A binder for this site has to cover exposed aromatic and aliphatic side chains while accommodating the acidic and basic groups scattered among them. Opposite charges lie close together, so a side chain attracted by one may be repelled by its neighbor. The target is a DUF1934 domain-containing protein from Bacillota.

Target sequence: MKIPIDIKIDSERIYSELGFRNGEEVPAPETSSMRFNGFMKKTKQGIQVEYSEIGESGKKSSVTTINTFGDNRIVSVNRIGQLNSHMVFEEGKCHTCIYDTGFFPMHLRVCTKGLTNNLSLQGGKIDIDYSVEIVGNLAEKNKLSVSVSPDKSIIIS

The starting design, an 88-residue minibinder: RRPLRLERRFRGEDDDVVIKIRYLLLPSEKAESEADDVGVIIFKLIRKGQQSGTIPLPVPGDLSPEEIRRIAEEFLEKIAEKFGLVEE

The predicted pose of the binder on its target:
């Protein structure tokens, strides 16, 4: 059974930085905030959230699937589209992510500093504080917030 | 020294796309030698004013700014071709 939901995705990206001591400008964190409509369902392992991005032509440009596992301790984010990724987040752990750029596959090491997840069938929030390493080097730090609300226009009493 | 900051605008099949290009020099985690640094050219794809994807391209850490710009512009053409984008 799929529950219609509203989804808000907030992200903050901070690049690895050189040169504070050299007088170079520190880039401000890059932020993004997007809203989607999607569906949520119970799975054997937890909860699955799915949403699609629609291009101006009306065709789906990407599909994102978020799964929770291990009593909300592990979260995966799978994206299929022009760029494909499958990231696994587990607090205090690093996981290899295969990132398909369409030109070559890349192996990224995704290390989760913090994970807060209270998602339930009534909605909730997933907050993930993580870093991405490329070729053994810290490339960026990210904060991702996924807010899920059941669609109020479809209230089942 | 200024980091690479380029912006190019494209028309795609569905949306206009802005590609912002940045360069990061990453210190090596495993080595103490500065010669082992890794550079990464970051291509950020922006659709409808929102970031829709990122393509990191690793490069040697000892490239000159001119070499970095040349590689970035060459690879940008590949991105445009692959995603059916026409520069405006």
């Amino acid at each position: 059974m799929k529950i219609p939901i509203d989804i808000k995705i907030d992200s903050e990206r901070i690049y690895s930085e050189l040169g504070f001591r050299n007088g170079e400008e520190v880039p401000a964190p890059e932020t993004s905030s997007m809203r989607f409509n999607g569906f949520m369902k119970k799975t054997k392992q937890g909860i699955q959230v799915e949403y699609s991005e629609i291009g101006e032509s009306g065709k789906k440009s990407s599909v994102t699937t978020i799964n929770t596992f291990g009593d909300n301790r592990i979260v995966s984010v799978n994206r299929i589209g022009q760029l494909n990724s499958h990231m696994v987040f587990e607090e205090g752990k690093c996981h290899t992510c295969i990132y398909d750029t369409g030109f070559f596959p890349m192996h990224l090491r995704v290390c989760t500093k913090g994970l807060t997840n209270n998602l339930s069938l009534q909605g909730g929030k997933i907050d993930i504080d993580y870093s991405v390493e490329i070729v053994g080097n810290l490339a960026e730090k990210n904060k991702l917030s996924v807010s899920v609300s059941p669609d109020k226009s479809i209230i089942i009493s | 020294r200024r980091p690479l900051r380029l912006e190019r605008r494209f028309r795609g099949e569905d949306d206009d796309v802005v590609i912002k290009i940045r360069y990061l020099l990453l210190p090596s985690e495993k080595a103490e030698s500065e010669a082992d640094d890794v550079g990464v050219i970051i291509f950020k794809l922006i659709r409808k004013g929102q970031q829709s994807g990122t393509i990191p391209l690793p490069v040697p850490g000892d490239l000159s700014p001119e070499e970095i710009r040349r590689i970035a512009e060459e690879f940008l053409e590949k991105i445009a071709e692959k995603f059916g984008l026409v520069e405006e």

All structures and binding changes here are computed predictions, not experimental observations. Each candidate is built on the best design so far, called the reference, and compared with it. Substitutions are always in the binder.

## Candidate 1: position 50

Where Q50→E is made, predicted affinity is essentially preserved. This loop glutamine hydrogen-bonds to target S32 and rests against target M34, whereas glutamate only grazes M34. Those contacts seem dispensable, though new ones elsewhere may compensate. The starting design remains the reference.

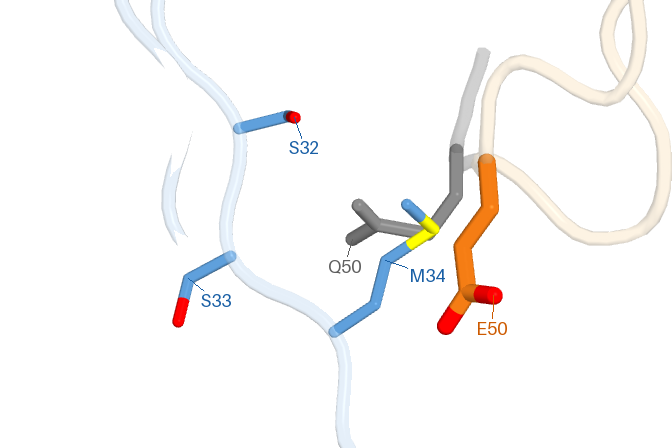
Q50→E beside target S32, S33 and M34, with the old side chain gray, the new one orange and target residues blue. Each close-up shows one of several predicted models, with close polar atoms joined by dashes; the discussion ignores those that don't recur across predictions.

## Candidate 2: positions 51 and 54

Variant Q51→E + T54→R shows a large gain in predicted affinity. In the binder's fourth strand, threonine offers only a backbone hydrogen bond to target Y99. Arginine keeps it, hydrogen-bonds to target Y15 and forms a salt bridge with target E140, while lying against target R13 despite their shared charge.

In the preceding loop, glutamate turns a marginal contact into a salt bridge with target R13, though it sits near the acidic target E30. Both substitutions plausibly suit this mixed-charge patch, and this comparison cannot separate them. The pair becomes the reference.

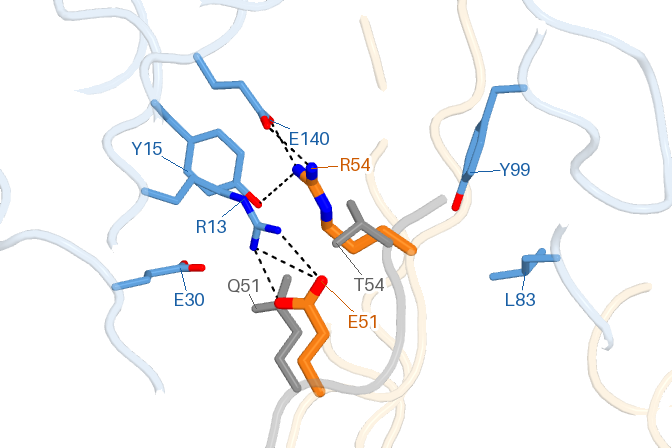
Q51→E + T54→R among target R13, Y15, E30, Y99 and E140.

## Candidate 3: positions 51 and 54

For E51→N + R54→E, the computed effect on binding is unfavorable. Asparagine gives up the salt bridge to target R13. Binder E54 picks that partner up, but faces like charges at target E30 and E140, which suggests that an acid is poorly placed here. Neither substitution is kept.

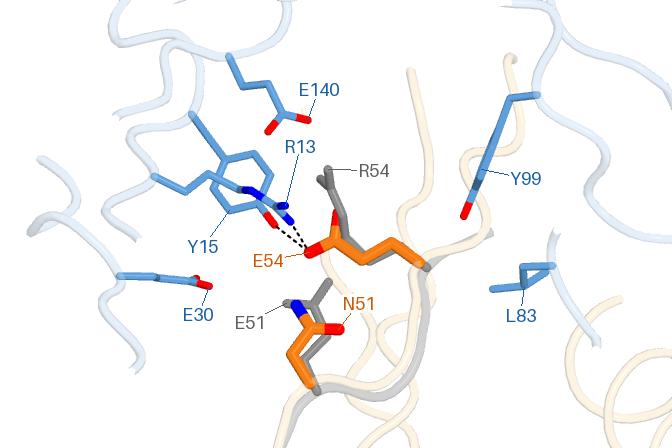
E51→N + R54→E with target R13, Y15, E30 and E140.

## Candidate 4: positions 5 and 54

With R5→K + R54→Q, modelled affinity slips. Position 5, in the first strand, has no lasting target contact in either form. Glutamine at 54 retains the hydrogen bonds to target Y15 and Y99 but loses the bridge to target E140 and the packing against target R13. Arginine's charge and reach are the likelier loss, and the reference stands.

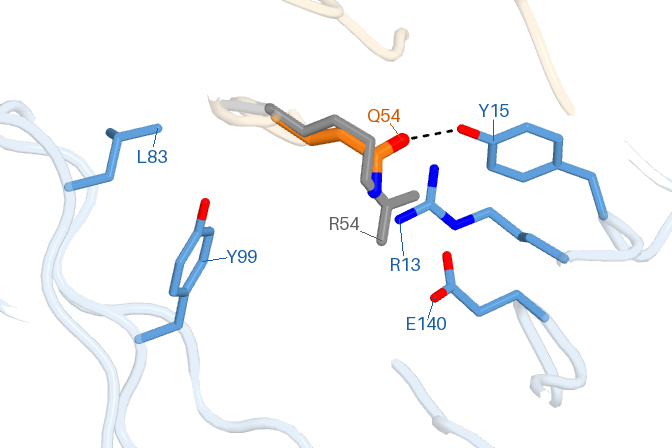
R54→Q near target R13, Y15, Y99 and E140.

## Candidate 5: positions 15 and 50

Variant D15→G + Q50→F brings a predicted loss in affinity. Both sit in loops. Glycine removes a like-charge approach to target E56, but also most of the packing there, while phenylalanine simply touches target M34 as glutamine does. New contacts appear elsewhere, so the cause is unclear. The pair is dropped.

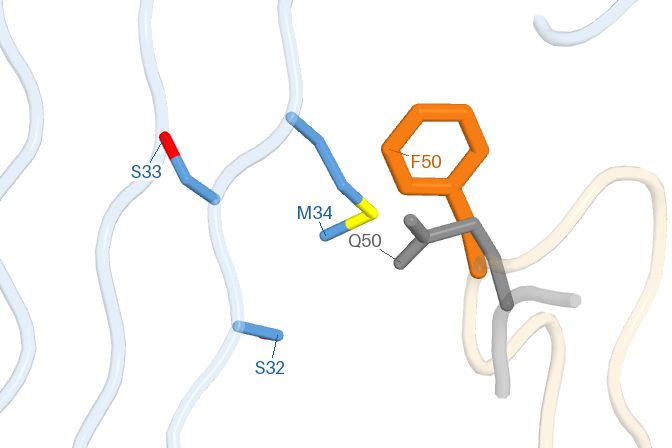
Q50→F beside target S32, S33 and M34.

## Candidate 6: position 75

The prediction for F75→A is unfavorable. From the binder's helix, phenylalanine leans on target F103, which alanine cannot reach. Binder I55 and P58 also lose their respective contacts with target F103 and F104, suggesting that bulk at 75 supports a wider hydrophobic cluster. Phenylalanine stays.

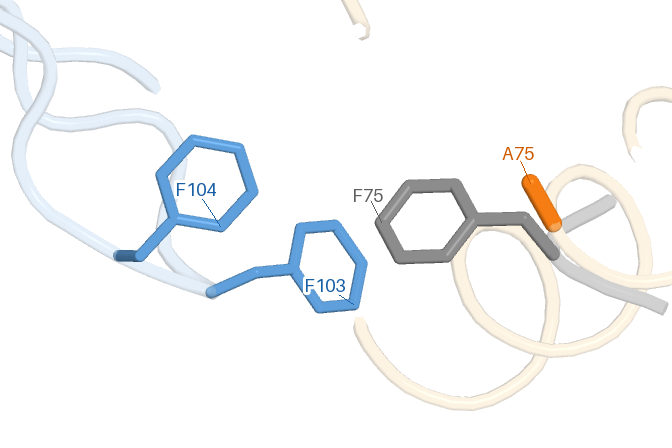
F75→A opposite target F103 and F104.

## Candidate 7: position 44

Where K44→I is made, predicted affinity falls sharply. This third-strand lysine forms a salt bridge with target E30, while isoleucine merely brushes target Y15. A shorter, nonpolar side chain apparently offers nothing to replace that charge pair. Lysine stays.

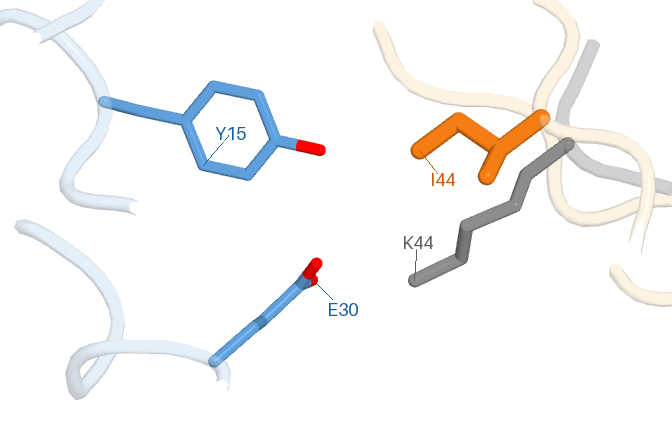
K44→I near target Y15 and E30.

## Candidate 8: position 82

Variant K82→S shows a large loss in computed affinity. The helix lysine hydrogen-bonds to the backbone of target G102 and lies against both G102 and F103. Serine retains only the contact with target F103, and binder I55 loses its own contact with that ring. Lysine probably suits this loop because it combines a long aliphatic stem with a donor at the tip, and it is retained.

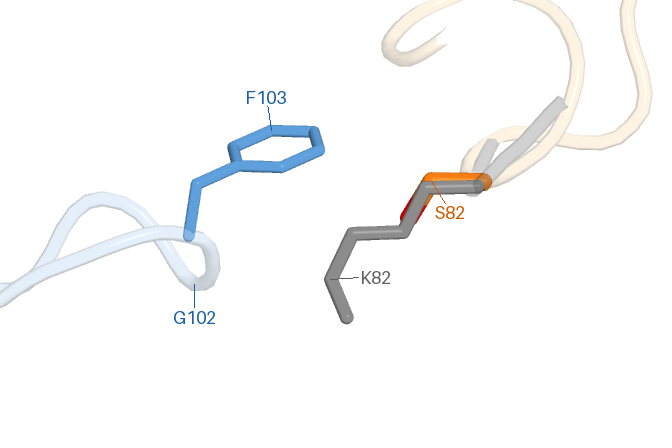
K82→S beside target G102 and F103.

## Candidate 9: positions 37, 51 and 83

For D37→R + E51→Q + F83→Y, the predicted effect is favorable. Loop residue 37, previously without a steady partner, now meets target L18. Tyrosine at helix position 83 touches target Q82 just as phenylalanine does.

The restored glutamine at 51 gives up the bridge to target R13 but sits differently than in the starting design. It nestles among target M34, F36, E53 and R79, hydrogen-bonding to target Y51 and, through its backbone, to target E53. That is an attractive explanation, although no substitution is isolated. All three enter the reference.

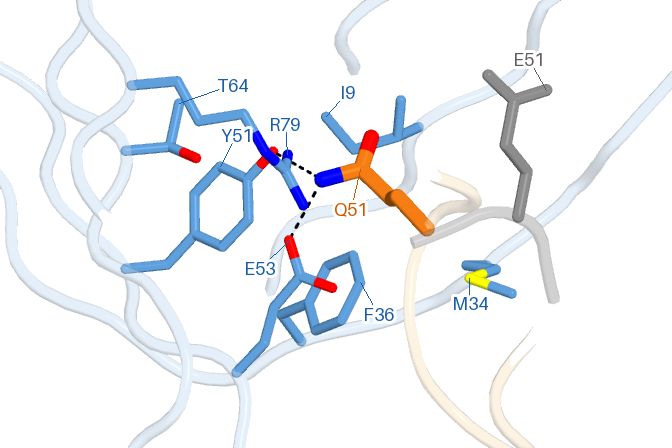
E51→Q among target M34, F36, Y51, E53 and R79, with the old binder laid onto the new pose.

## Candidate 10: position 16

With D16→P, expected affinity drops steeply. The aspartate, in the second strand, makes a backbone hydrogen bond to target E56. Proline lacks an amide hydrogen and restricts the backbone, which might disturb this segment in its present sequence. No reliable bound structure emerges, however, so the contacts cannot confirm this. The reference is unchanged.

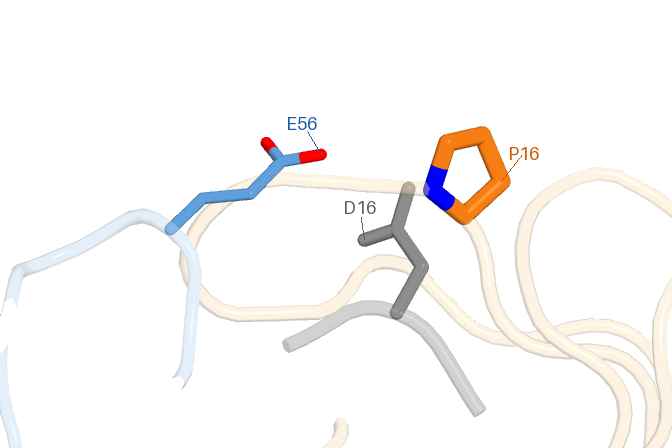
D16→P near target E56.

## Candidate 11: positions 15, 16 and 75

Variant D15→G + D16→P + F75→M shows no appreciable change in predicted affinity. Positions 15 and 16 lose their hydrogen bonds to target E56, but binder D14 gains a backbone bond to it, while losing its salt bridge to target K59. Methionine keeps contact with target F103, though not F104.

Proline is therefore tolerated in this combination, perhaps because an adjacent glycine lets the loop adjust. The candidate is not carried forward.

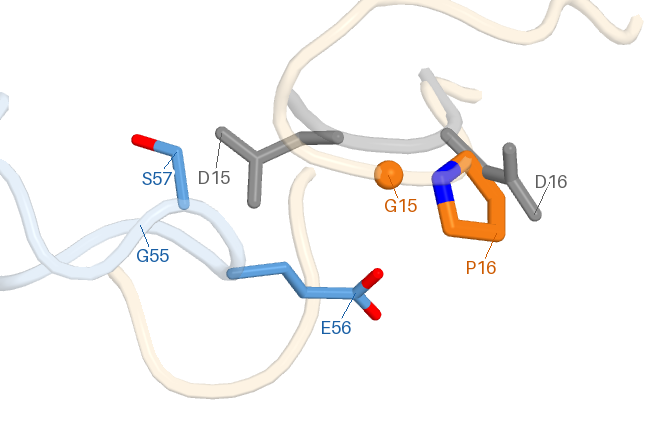
D15→G + D16→P alongside target G55, E56 and S57.

## Candidate 12: positions 28 and 42

The computed verdict on S28→P + I42→W is strongly unfavorable. Loop position 28 loses a faint contact with target N137. In the third strand, tryptophan keeps isoleucine's contact with target Y15 and adds target I134, but the binder shifts, and its D14 loses a backbone bond to target S57 and the bridge to target K59. Either the larger ring or the stiffer loop could be responsible. Neither is kept.

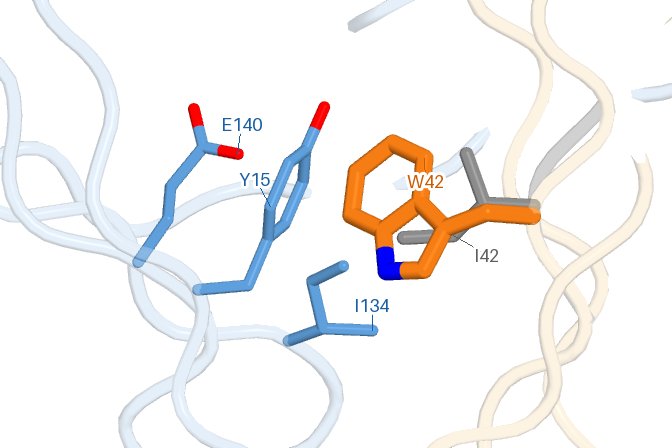
I42→W with target Y15, I134 and E140.

## Candidate 13: positions 1, 54 and 58

Where R1→I + R54→E + P58→W is made, modelled affinity plunges. Position 1 makes no steady contact either way. Glutamate at 54 pairs with target R13, but turns the current salt bridge with target E30 into a like-charge approach and loses the backbone bond to target Y99.

Farther along the fourth strand, proline touches target M106, and tryptophan adds target Y15, Y99, I134 and A139. Yet the binder shifts and its D14 leaves target S57, so extra local packing may come at the expense of the overall fit. The reference stands.

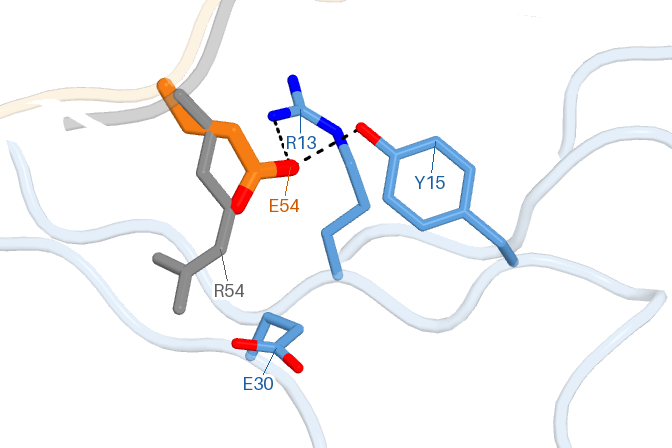
R54→E near target R13, Y15 and E30, with the old binder laid onto the new pose.

## Candidate 14: position 53

Variant G53→E gives a predicted gain in affinity. Glycine in the fourth strand scarcely reaches target L83. Glutamate rests against that leucine and forms a salt bridge with target R79, apparently filling unused space with a complementary charge. This becomes the reference.

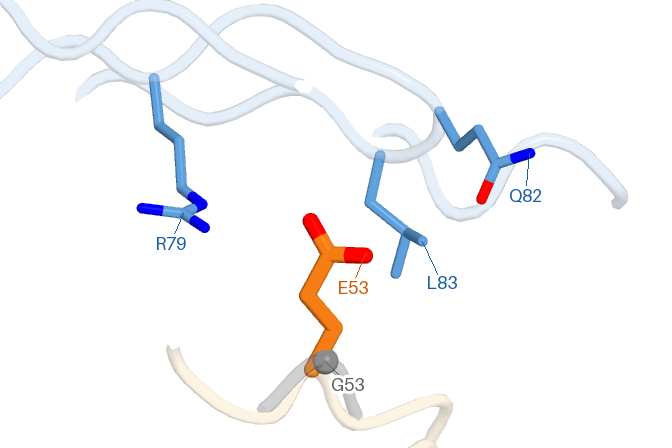
G53→E beside target R79, Q82 and L83.

## Candidate 15: positions 34, 51 and 83

For E34→D + Q51→R + Y83→F, the prediction is strongly unfavorable. Loop position 34, previously unengaged, gains a salt bridge to target R21 but approaches target E24, and position 83 still touches target Q82. Arginine at 51 keeps much of the packing, yet loses the side-chain hydrogen bonds to target Y51 and E53 and brings positive charge beside target R79. That mismatch is plausible as a cause but is not isolated. None is kept.

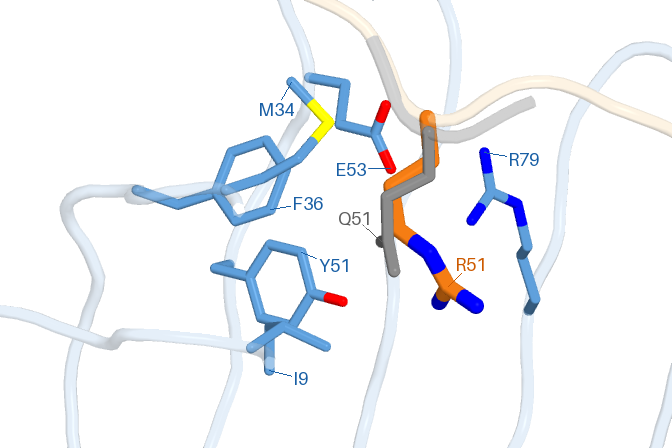
Q51→R among target M34, F36, Y51, E53 and R79.

## Candidate 16: positions 25 and 79

With L25→Q + I79→S, predicted affinity declines. Second-strand position 25 keeps its backbone hydrogen bond with target L18 but stops packing against it. In the helix, serine retains little of isoleucine's contact with target F103. Either loss of nonpolar contact may contribute, and the pair is dropped.

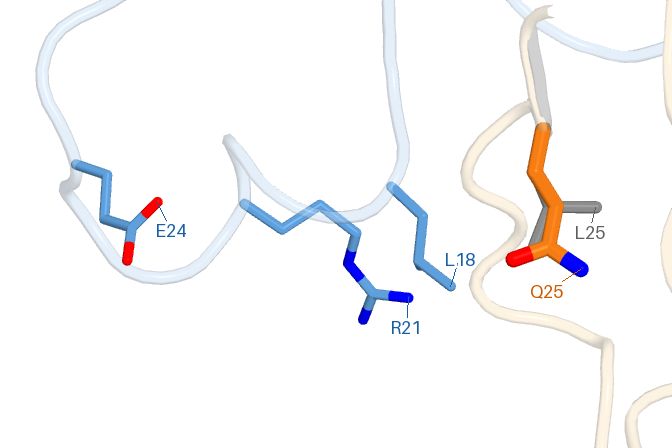
L25→Q near target L18, R21 and E24.

## What the target favors

The best design overall is candidate 14, predicted to bind far better than the start and with a confidently modelled interface. It carries D37→R + G53→E + T54→R + F83→Y, with position 51 back at glutamine.

Its sequence: RRPLRLERRFRGEDDDVVIKIRYLLLPSEKAESEADRVGVIIFKLIRKGQQSERIPLPVPGDLSPEEIRRIAEEFLEKIAEKYGLVEE

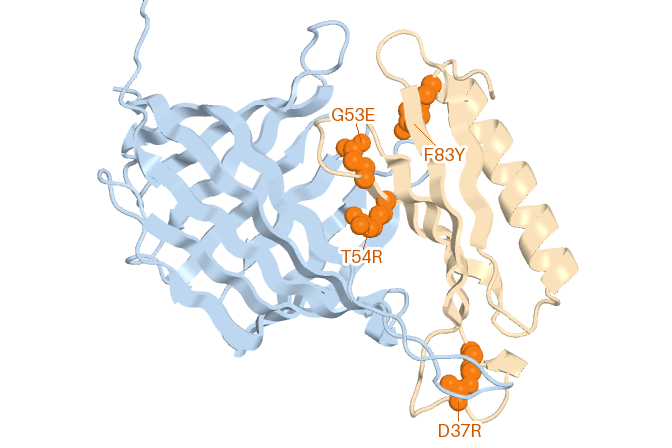
The final complex, with the target pale blue, the binder pale orange and side chains that differ from the start as orange spheres.

The predictions favor precisely placed charges: binder K44 and R54 toward target E30 and its surroundings, and binder E53 toward target R79. At binder position 51 they lean toward a neutral amide that hydrogen-bonds to target Y51 and E53. Binder R37 and Y83 belong to a favored combination, but their separate value is unknown.

Around target F103 and F104, the predictions favor substantial hydrophobic side chains at binder position 75 and probably 79, with binder K82 reaching the backbone of target G102. Binder L25 likely provides similar cover for target L18.

They disfavor shortening those helix side chains or removing the charge at 44. They also disfavor combinations that put an acid at 54, arginine at 51, or tryptophan at 42 or 58, as well as proline introduced alone at 16.